The starting design is a 118-residue nanobody set against a DUF3027 domain-containing protein from Actinomadura. The structures here are models, so every effect on binding is a prediction and none is a measurement.

Target sequence: MSFAAPRHARTTADEPMPTGERRSFLNELDAAVRRHGGMSCGVVPREGSPVLLVINAEVPRRSVEVSADFVDRCWWFTWAESGATIGTVDDVDGVADVVGRAVGVQRWVRP

Starting nanobody: QVQLQESGGGLVQPGGSLRLSCAASGSIVRMIFAGWYRQVPGKERELVATITPDGRTRFADSARGRFTISRGNAKNTVYLQMNNLKPEDTAVYYCWSVVVDGDYRHTWGQGTQVTVSS

Predicted complex (target, then binder):
């Protein structure tokens, strides 16, 4: 199976995550999420690494953490908890929509 | 062991003003996000206003135009200026913050009563 080269491959394979690029991508996502209604967000430290914390402003316990990871020669936004990919860093607006739905549409009714 | 302490609540006439304060206690901490929420008995706690680390603000529709939110110079306090208060603003007001002391965590204050009554 061939994997298409990423649009902006920045590092060689297996290089440790460069902190500057990760924060830069998270800042771009932060800006896109800010255009989405009902959310507060910002880049925060998590175990020594930056993540974007996105909070449902109405119900702040509804929050997600988004990381940016270099996987298979491409930068992805990922759910920090699971490591699962959300989308490439080239689709910032699409990722912001998914993130917004996750904090707004994943409500679980609990007693 | 960071705690949030609200102050500034009380009884006020309709049309009056109050300024709520929220201070983080304990060791040196940074309040990354901060906000005010309010709760009327029998209802869920609702958003009033939030402020981000870089000063971006968000308001509930009921507060927009009448309330402002700001940070203190040391970044460990947050204020809610409430103008033109109405009886519908009567509630317990809670400070909420994401604080950093190593990792981040969500923290709530104990609440302060605001009563708007003639």

Numbering runs sequentially along each chain, without an antibody scheme. The nanobody lies across the target's strands and neighboring loops. In CDR1, Phe33 covers target Cys41, Gly42, Leu53 and Ile55, while CDR2's Arg56 and Arg58 meet target Arg34 and Gly38. In CDR3, Trp96, Val98, Val100 and Tyr104 rest on a largely nonpolar stretch formed by target Val44, Pro45, Leu53, Ile55 and Pro60. Framework residues Tyr37, Leu47 and Trp108 contact the target loop from Ala57 to Pro60.

Each candidate is built on and compared with the reference, the best design so far, which is initially this one.

We begin with F33D, replacing the CDR1 ring that lies on target Cys41, Gly42, Leu53 and Ile55. Against the reference, this variant loses heavily on predicted affinity. No reliable binding pose emerges. Aspartate probably fails to cover this nonpolar patch, and burying its charge there would be costly.

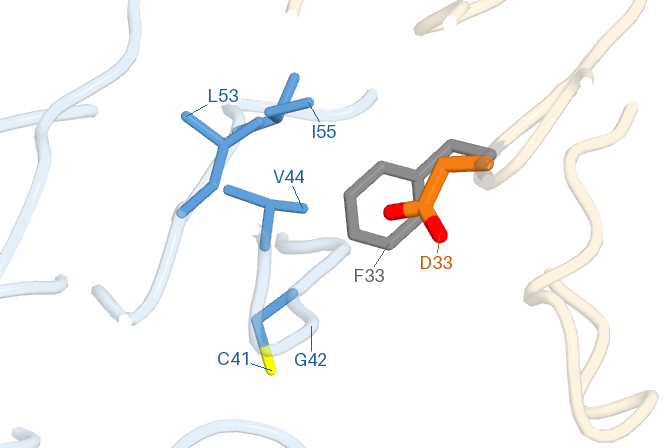
F33D overlaid on the reference pose near target Cys41, Gly42, Val44, Leu53 and Ile55, with the old side chain gray, the new one orange and target residues blue. Dashes in these pictures mark polar contacts in a single prediction; some don't hold up in repeat predictions, and the text doesn't count them.

H106Q changes a CDR3 histidine that only grazes target Ile55, Pro60 and Ser63. Where this mutation is made, predicted affinity climbs. Gln106 lies against target Pro60 and hydrogen-bonds to its backbone, suggesting that a flexible amide reaches a polar partner the ring could not. H106Q joins the reference.

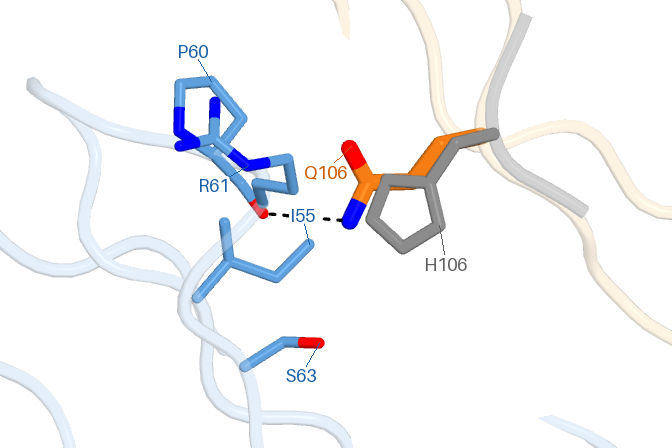
H106Q with target Ile55, Pro60, Arg61 and Ser63.

P53S alters a CDR2 proline with no lasting target contact. For this variant, the computed affinity holds steady. Ser53 makes no stable contact either, which may explain the tolerance. Nearby, binder Arg56 gains packing on target Arg34, while binder Asp54 loses the salt bridge it makes to that arginine in the reference. Pro53 stays.

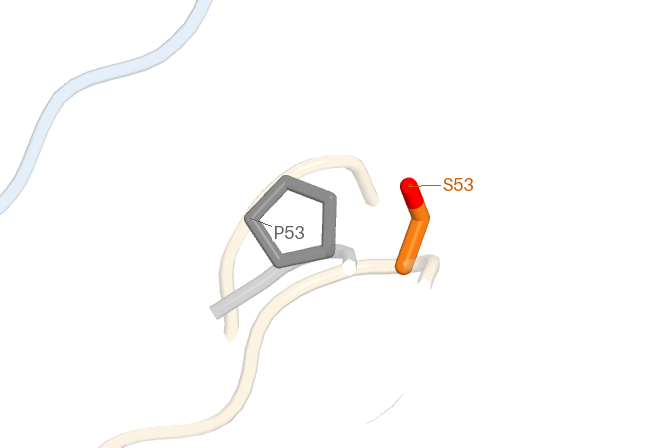
P53S, with no target residue close enough to draw.

In CDR1, I32L swaps an isoleucine that brushes target Val44 for its isomer. If we introduce it, we see steady binding in the model. Leu32 settles more fully against that valine, but this small nonpolar contact apparently adds little, and the mutation is not kept.

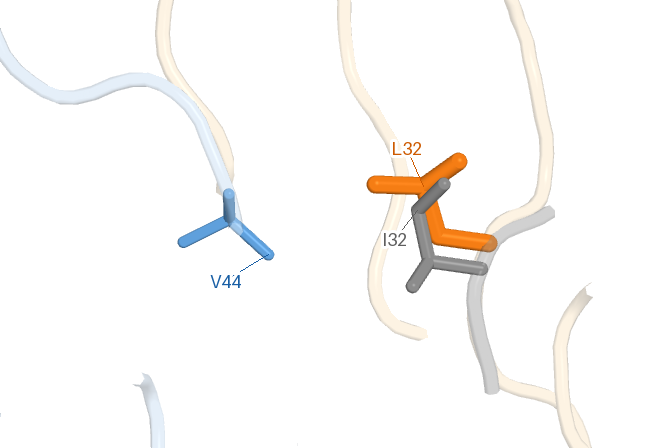
I32L beside target Val44.

D54V replaces the CDR2 aspartate that forms the salt bridge with target Arg34. In comparison to the reference, this candidate shows a large loss of predicted affinity. Val54 hardly reaches the arginine and cannot offset its charge. Yet P53S loses the same bridge without penalty, so the bridge is unlikely to be the whole explanation. An acid may also help by balancing the neighboring arginines, or valine may suit the loop's shape poorly. Asp54 stays.

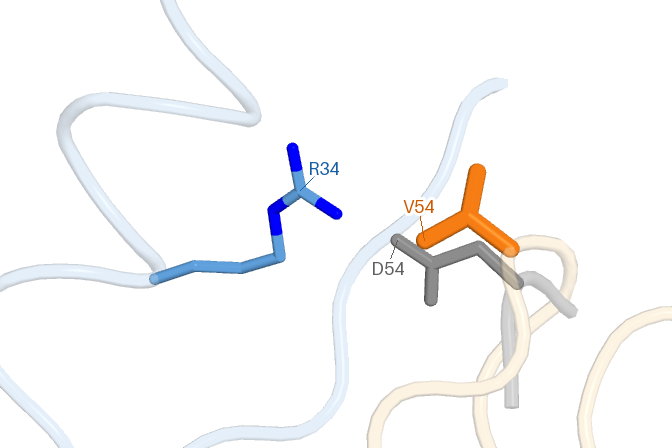
D54V beside target Arg34.

I32M puts a longer, more flexible chain in place of the isoleucine that skims target Val44. Against the reference, the variant ties on predicted affinity. Met32 makes only glancing contact with target Val43 and Val44, as might be expected at the rim of an interface. The reference is unchanged.

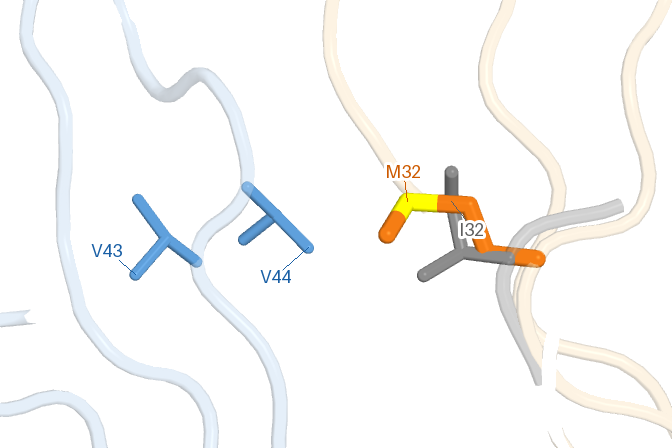
I32M with target Val43 and Val44.

T52E changes a CDR2 threonine that is only just in touch with target Arg34. With this mutation, the nanobody's modeled affinity rises. Glu52 packs against target Ser40 and hydrogen-bonds to it. Binder Arg58 also gains a hydrogen bond to that serine and packing on target Ala57, and binder Arg56 packs on target Arg34. The longer acidic chain seems to reach the serine and help organize the arginines around it. The reference now carries T52E/H106Q.

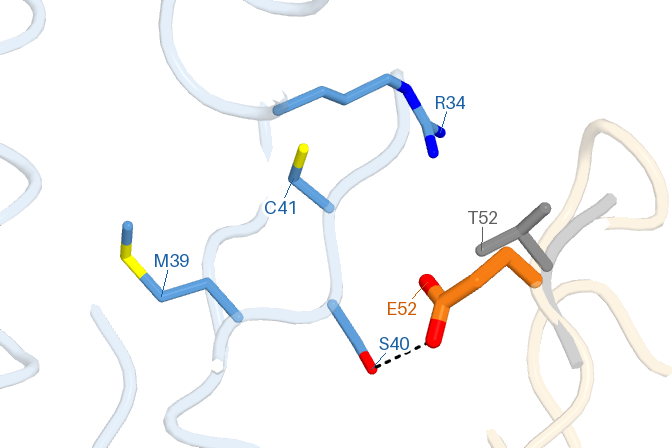
T52E with target Arg34, Met39, Ser40 and Cys41.

Y104H alters a well-connected CDR3 residue. The tyrosine lies against target Val44, Arg46, Leu53 and Glu65, hydrogen-bonds to Glu65, and pairs backbone to backbone with target Pro45. For this variant, predicted affinity stays about level. His104 keeps the Val44 and Glu65 interactions and hydrogen-bonds to the Pro45 backbone, though it no longer packs on Arg46 or Leu53. Binder Arg58 loses its bond to target Ser40, and binder Asp103 its packing on target Arg46. A smaller ring that can still donate a hydrogen bond appears sufficient, but Tyr104 is retained.

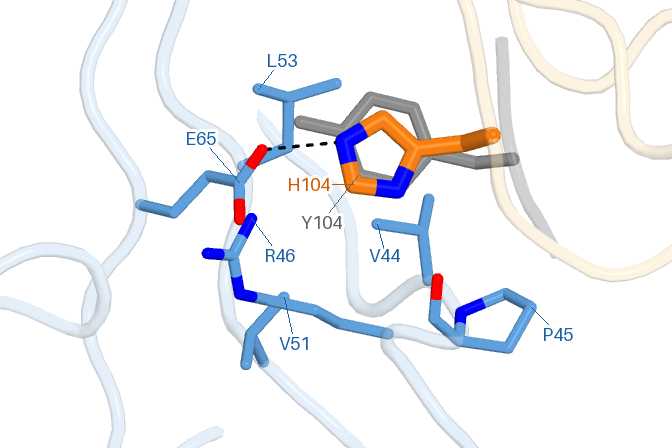
Y104H with target Val44, Pro45, Arg46, Val51, Leu53 and Glu65.

R56Y replaces the CDR2 arginine that sits against target Arg34, one positive charge beside another. If we introduce this mutation, the expected binding is much the same. Tyr56 finds no consistent partner, while binder Asp54 gains packing on target Arg34 and binder Ile32 on target Val44. Relief from repulsion may roughly cancel the lost contact. Arg56 stays.

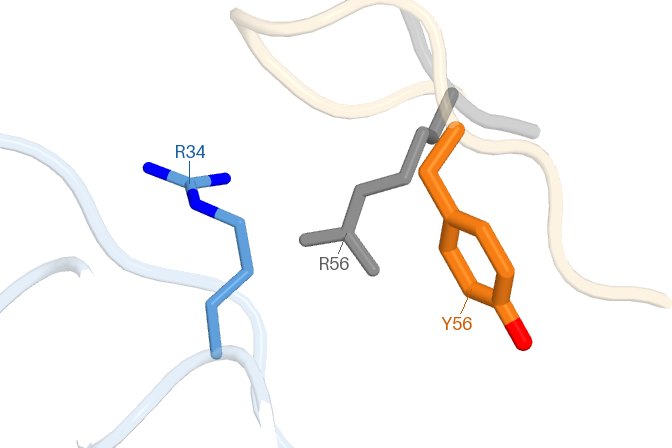
R56Y beside target Arg34.

V100E puts a charge where a CDR3 valine rests on target Pro45. Compared with the reference, this candidate shows essentially no change in computed affinity. Glu100 still packs on the proline, perhaps using its methylene groups while the charge stays in water. Binder Ile32 gains packing on target Val44, but the hydrogen bonds from binder Arg58 to target Ser40 and from binder Tyr104 to target Pro45 disappear. The mutation is not kept.

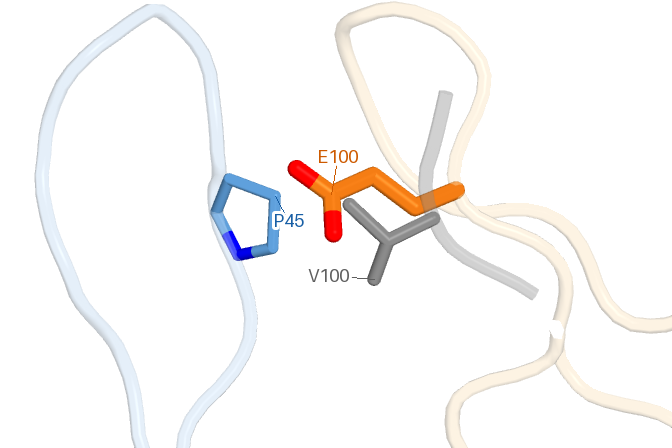
V100E beside target Pro45.

G102F adds a large ring at a CDR3 glycine that has only faint contact with target Pro45. Against the reference, the variant is predicted to tie on affinity. Phe102 comes no more firmly onto the proline, and binder Asp103 loses its packing on target Arg46. The ring probably points away from the interface. Gly102 stays.

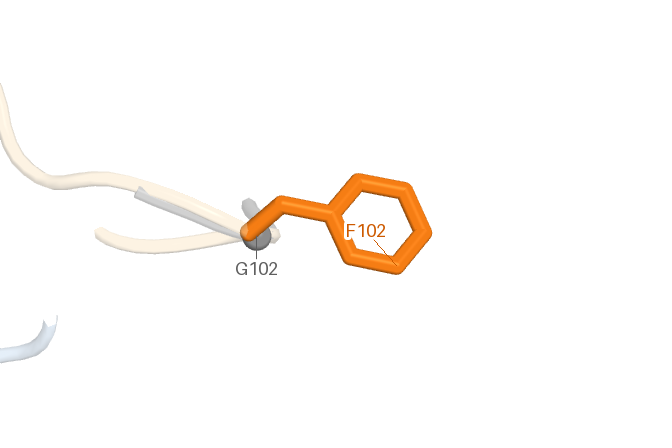
G102F, with no target residue close enough to draw.

I32L now returns on the T52E/H106Q background, where the isoleucine still just brushes target Val44. Where it is made, predicted affinity is preserved. Leucine again packs on the valine, and with leucine and methionine both neutral, the exact nonpolar shape here seems to matter little. Ile32 remains.

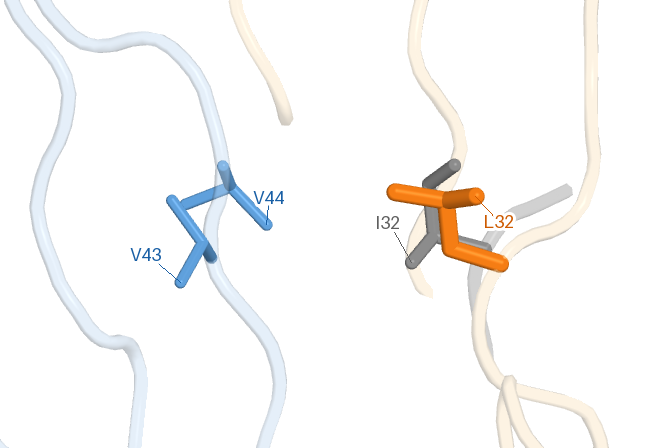
I32L with target Val43 and Val44.

E52V replaces the glutamate that packs on and hydrogen-bonds to target Ser40. For this variant, the predicted affinity declines. Val52 keeps the packing, but its side chain cannot hydrogen-bond. The bonds from binder Arg58 to target Ser40 and from binder Tyr104 to target Pro45 are also lost. Since V100E sheds those same bonds harmlessly, the missing carboxylate is the likelier cause. Glu52 stays.

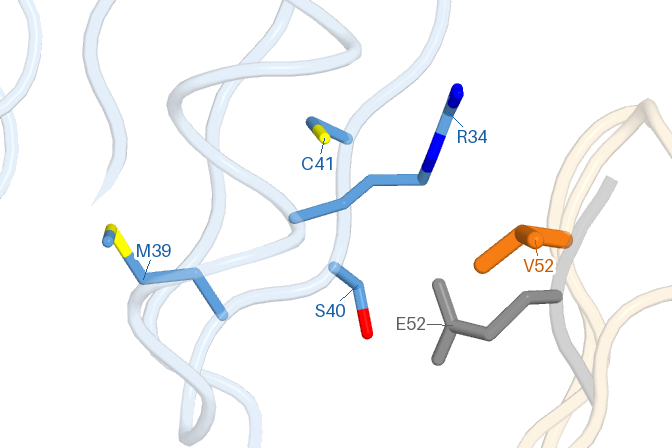
E52V with target Arg34, Met39, Ser40 and Cys41.

F33G removes the side chain that, in the current reference, covers target Ser40, Cys41 and Gly42. If we introduce it, we see far looser predicted binding. The model gives no dependable pose. Glycine brings no charge, so this result and F33D together suggest that losing the ring's broad nonpolar face is damaging in itself. Phe33 stays.

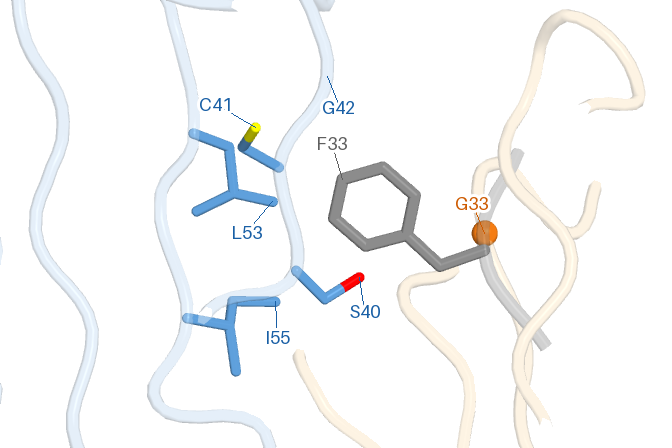
F33G overlaid on the reference pose near target Ser40, Cys41, Gly42, Leu53 and Ile55.

E52F exchanges the glutamate bonded to target Ser40 for an aromatic ring. In comparison to the reference, this candidate shows a steep loss of modeled affinity. Phe52 packs on target Arg34 and Ser40, and binder Tyr104 gains a hydrogen bond to target Arg46. However, binder Arg58 loses its interactions with target Ser40 and Ala57, and binder Asp103 its packing on target Arg46. Like valine, phenylalanine lacks a polar group for the serine, and its bulk may also push Arg58 aside. The reference keeps Glu52.

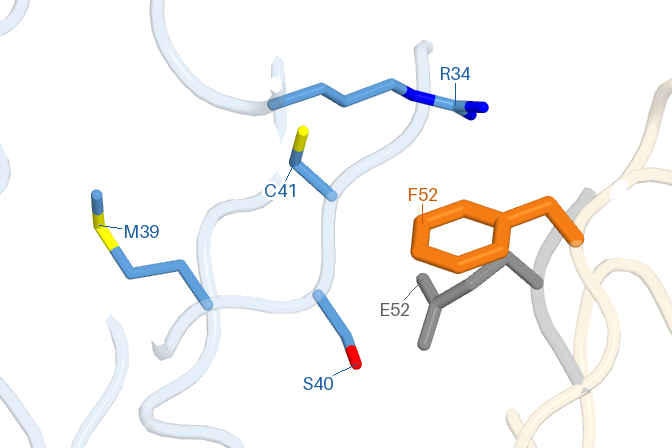
E52F with target Arg34, Met39, Ser40 and Cys41.

G102Y places a hydroxyl-bearing ring at the glycine that grazes target Pro45. Against the reference, it comes out even on predicted affinity. Tyr102 likewise only skims the proline, so this position appears to have room for a ring but little for it to engage. The mutation is not carried forward.

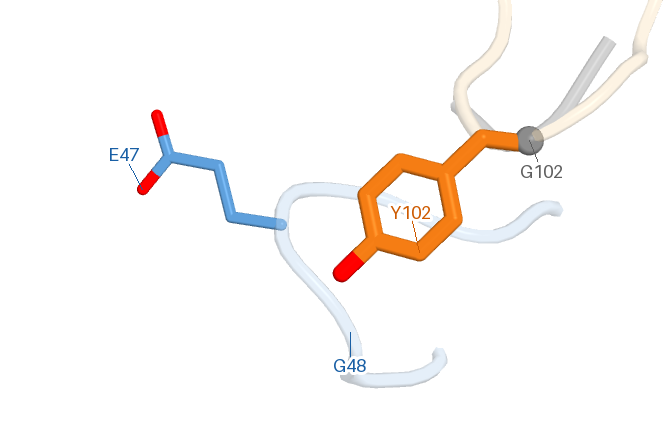
G102Y near target Glu47 and Gly48.

Q106Y replaces the CDR3 glutamine, which in the current reference hydrogen-bonds to target Ser63. Where this mutation is made, predicted affinity falls. Tyr106 bonds to the same serine, so the contacts do not explain the drop. As glutamine outperforms both histidine and tyrosine, a slim, flexible chain may simply fit better than a ring. Gln106 stays.

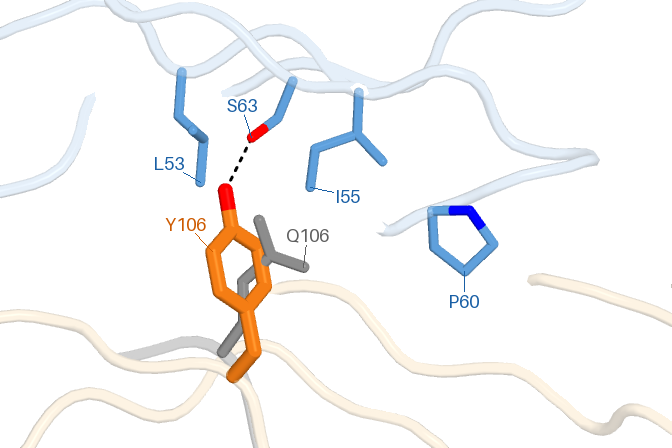
Q106Y with target Leu53, Ile55, Pro60 and Ser63.

The best design overall is T52E/H106Q, with a confidently modeled interface and predicted binding far better than that of the starting nanobody.

Final nanobody: QVQLQESGGGLVQPGGSLRLSCAASGSIVRMIFAGWYRQVPGKERELVATIEPDGRTRFADSARGRFTISRGNAKNTVYLQMNNLKPEDTAVYYCWSVVVDGDYRQTWGQGTQVTVSS

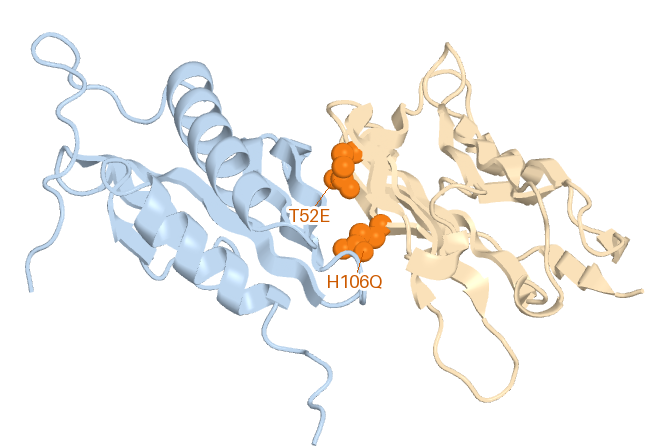
The final complex, with the target pale blue, the nanobody pale orange and the side chains changed by T52E/H106Q as orange spheres.

For this target, the predictions favor nonpolar cover over the strands with well-placed polar groups around it. Binder position 33 wants a broad nonpolar side chain, here phenylalanine, over target Ser40 to Gly42. In CDR2, they favor glutamate at 52 to reach target Ser40 and aspartate at 54 to face target Arg34. In CDR3, they favor glutamine at 106, near target Pro60 and Ser63, and accept either tyrosine or histidine at 104 for bonding to target Glu65. Binder Tyr37, Arg58, Trp96, Val98, Asp103 and Trp108 also form part of the interface, but their importance is untested.

Binder positions 32, 53, 56, 100 and 102 tolerate the mutations tried without a predicted gain. What the predictions disfavor is stripping away or charging position 33, putting nonpolar residues in place of the acids at 52 and 54, and setting a ring at 106.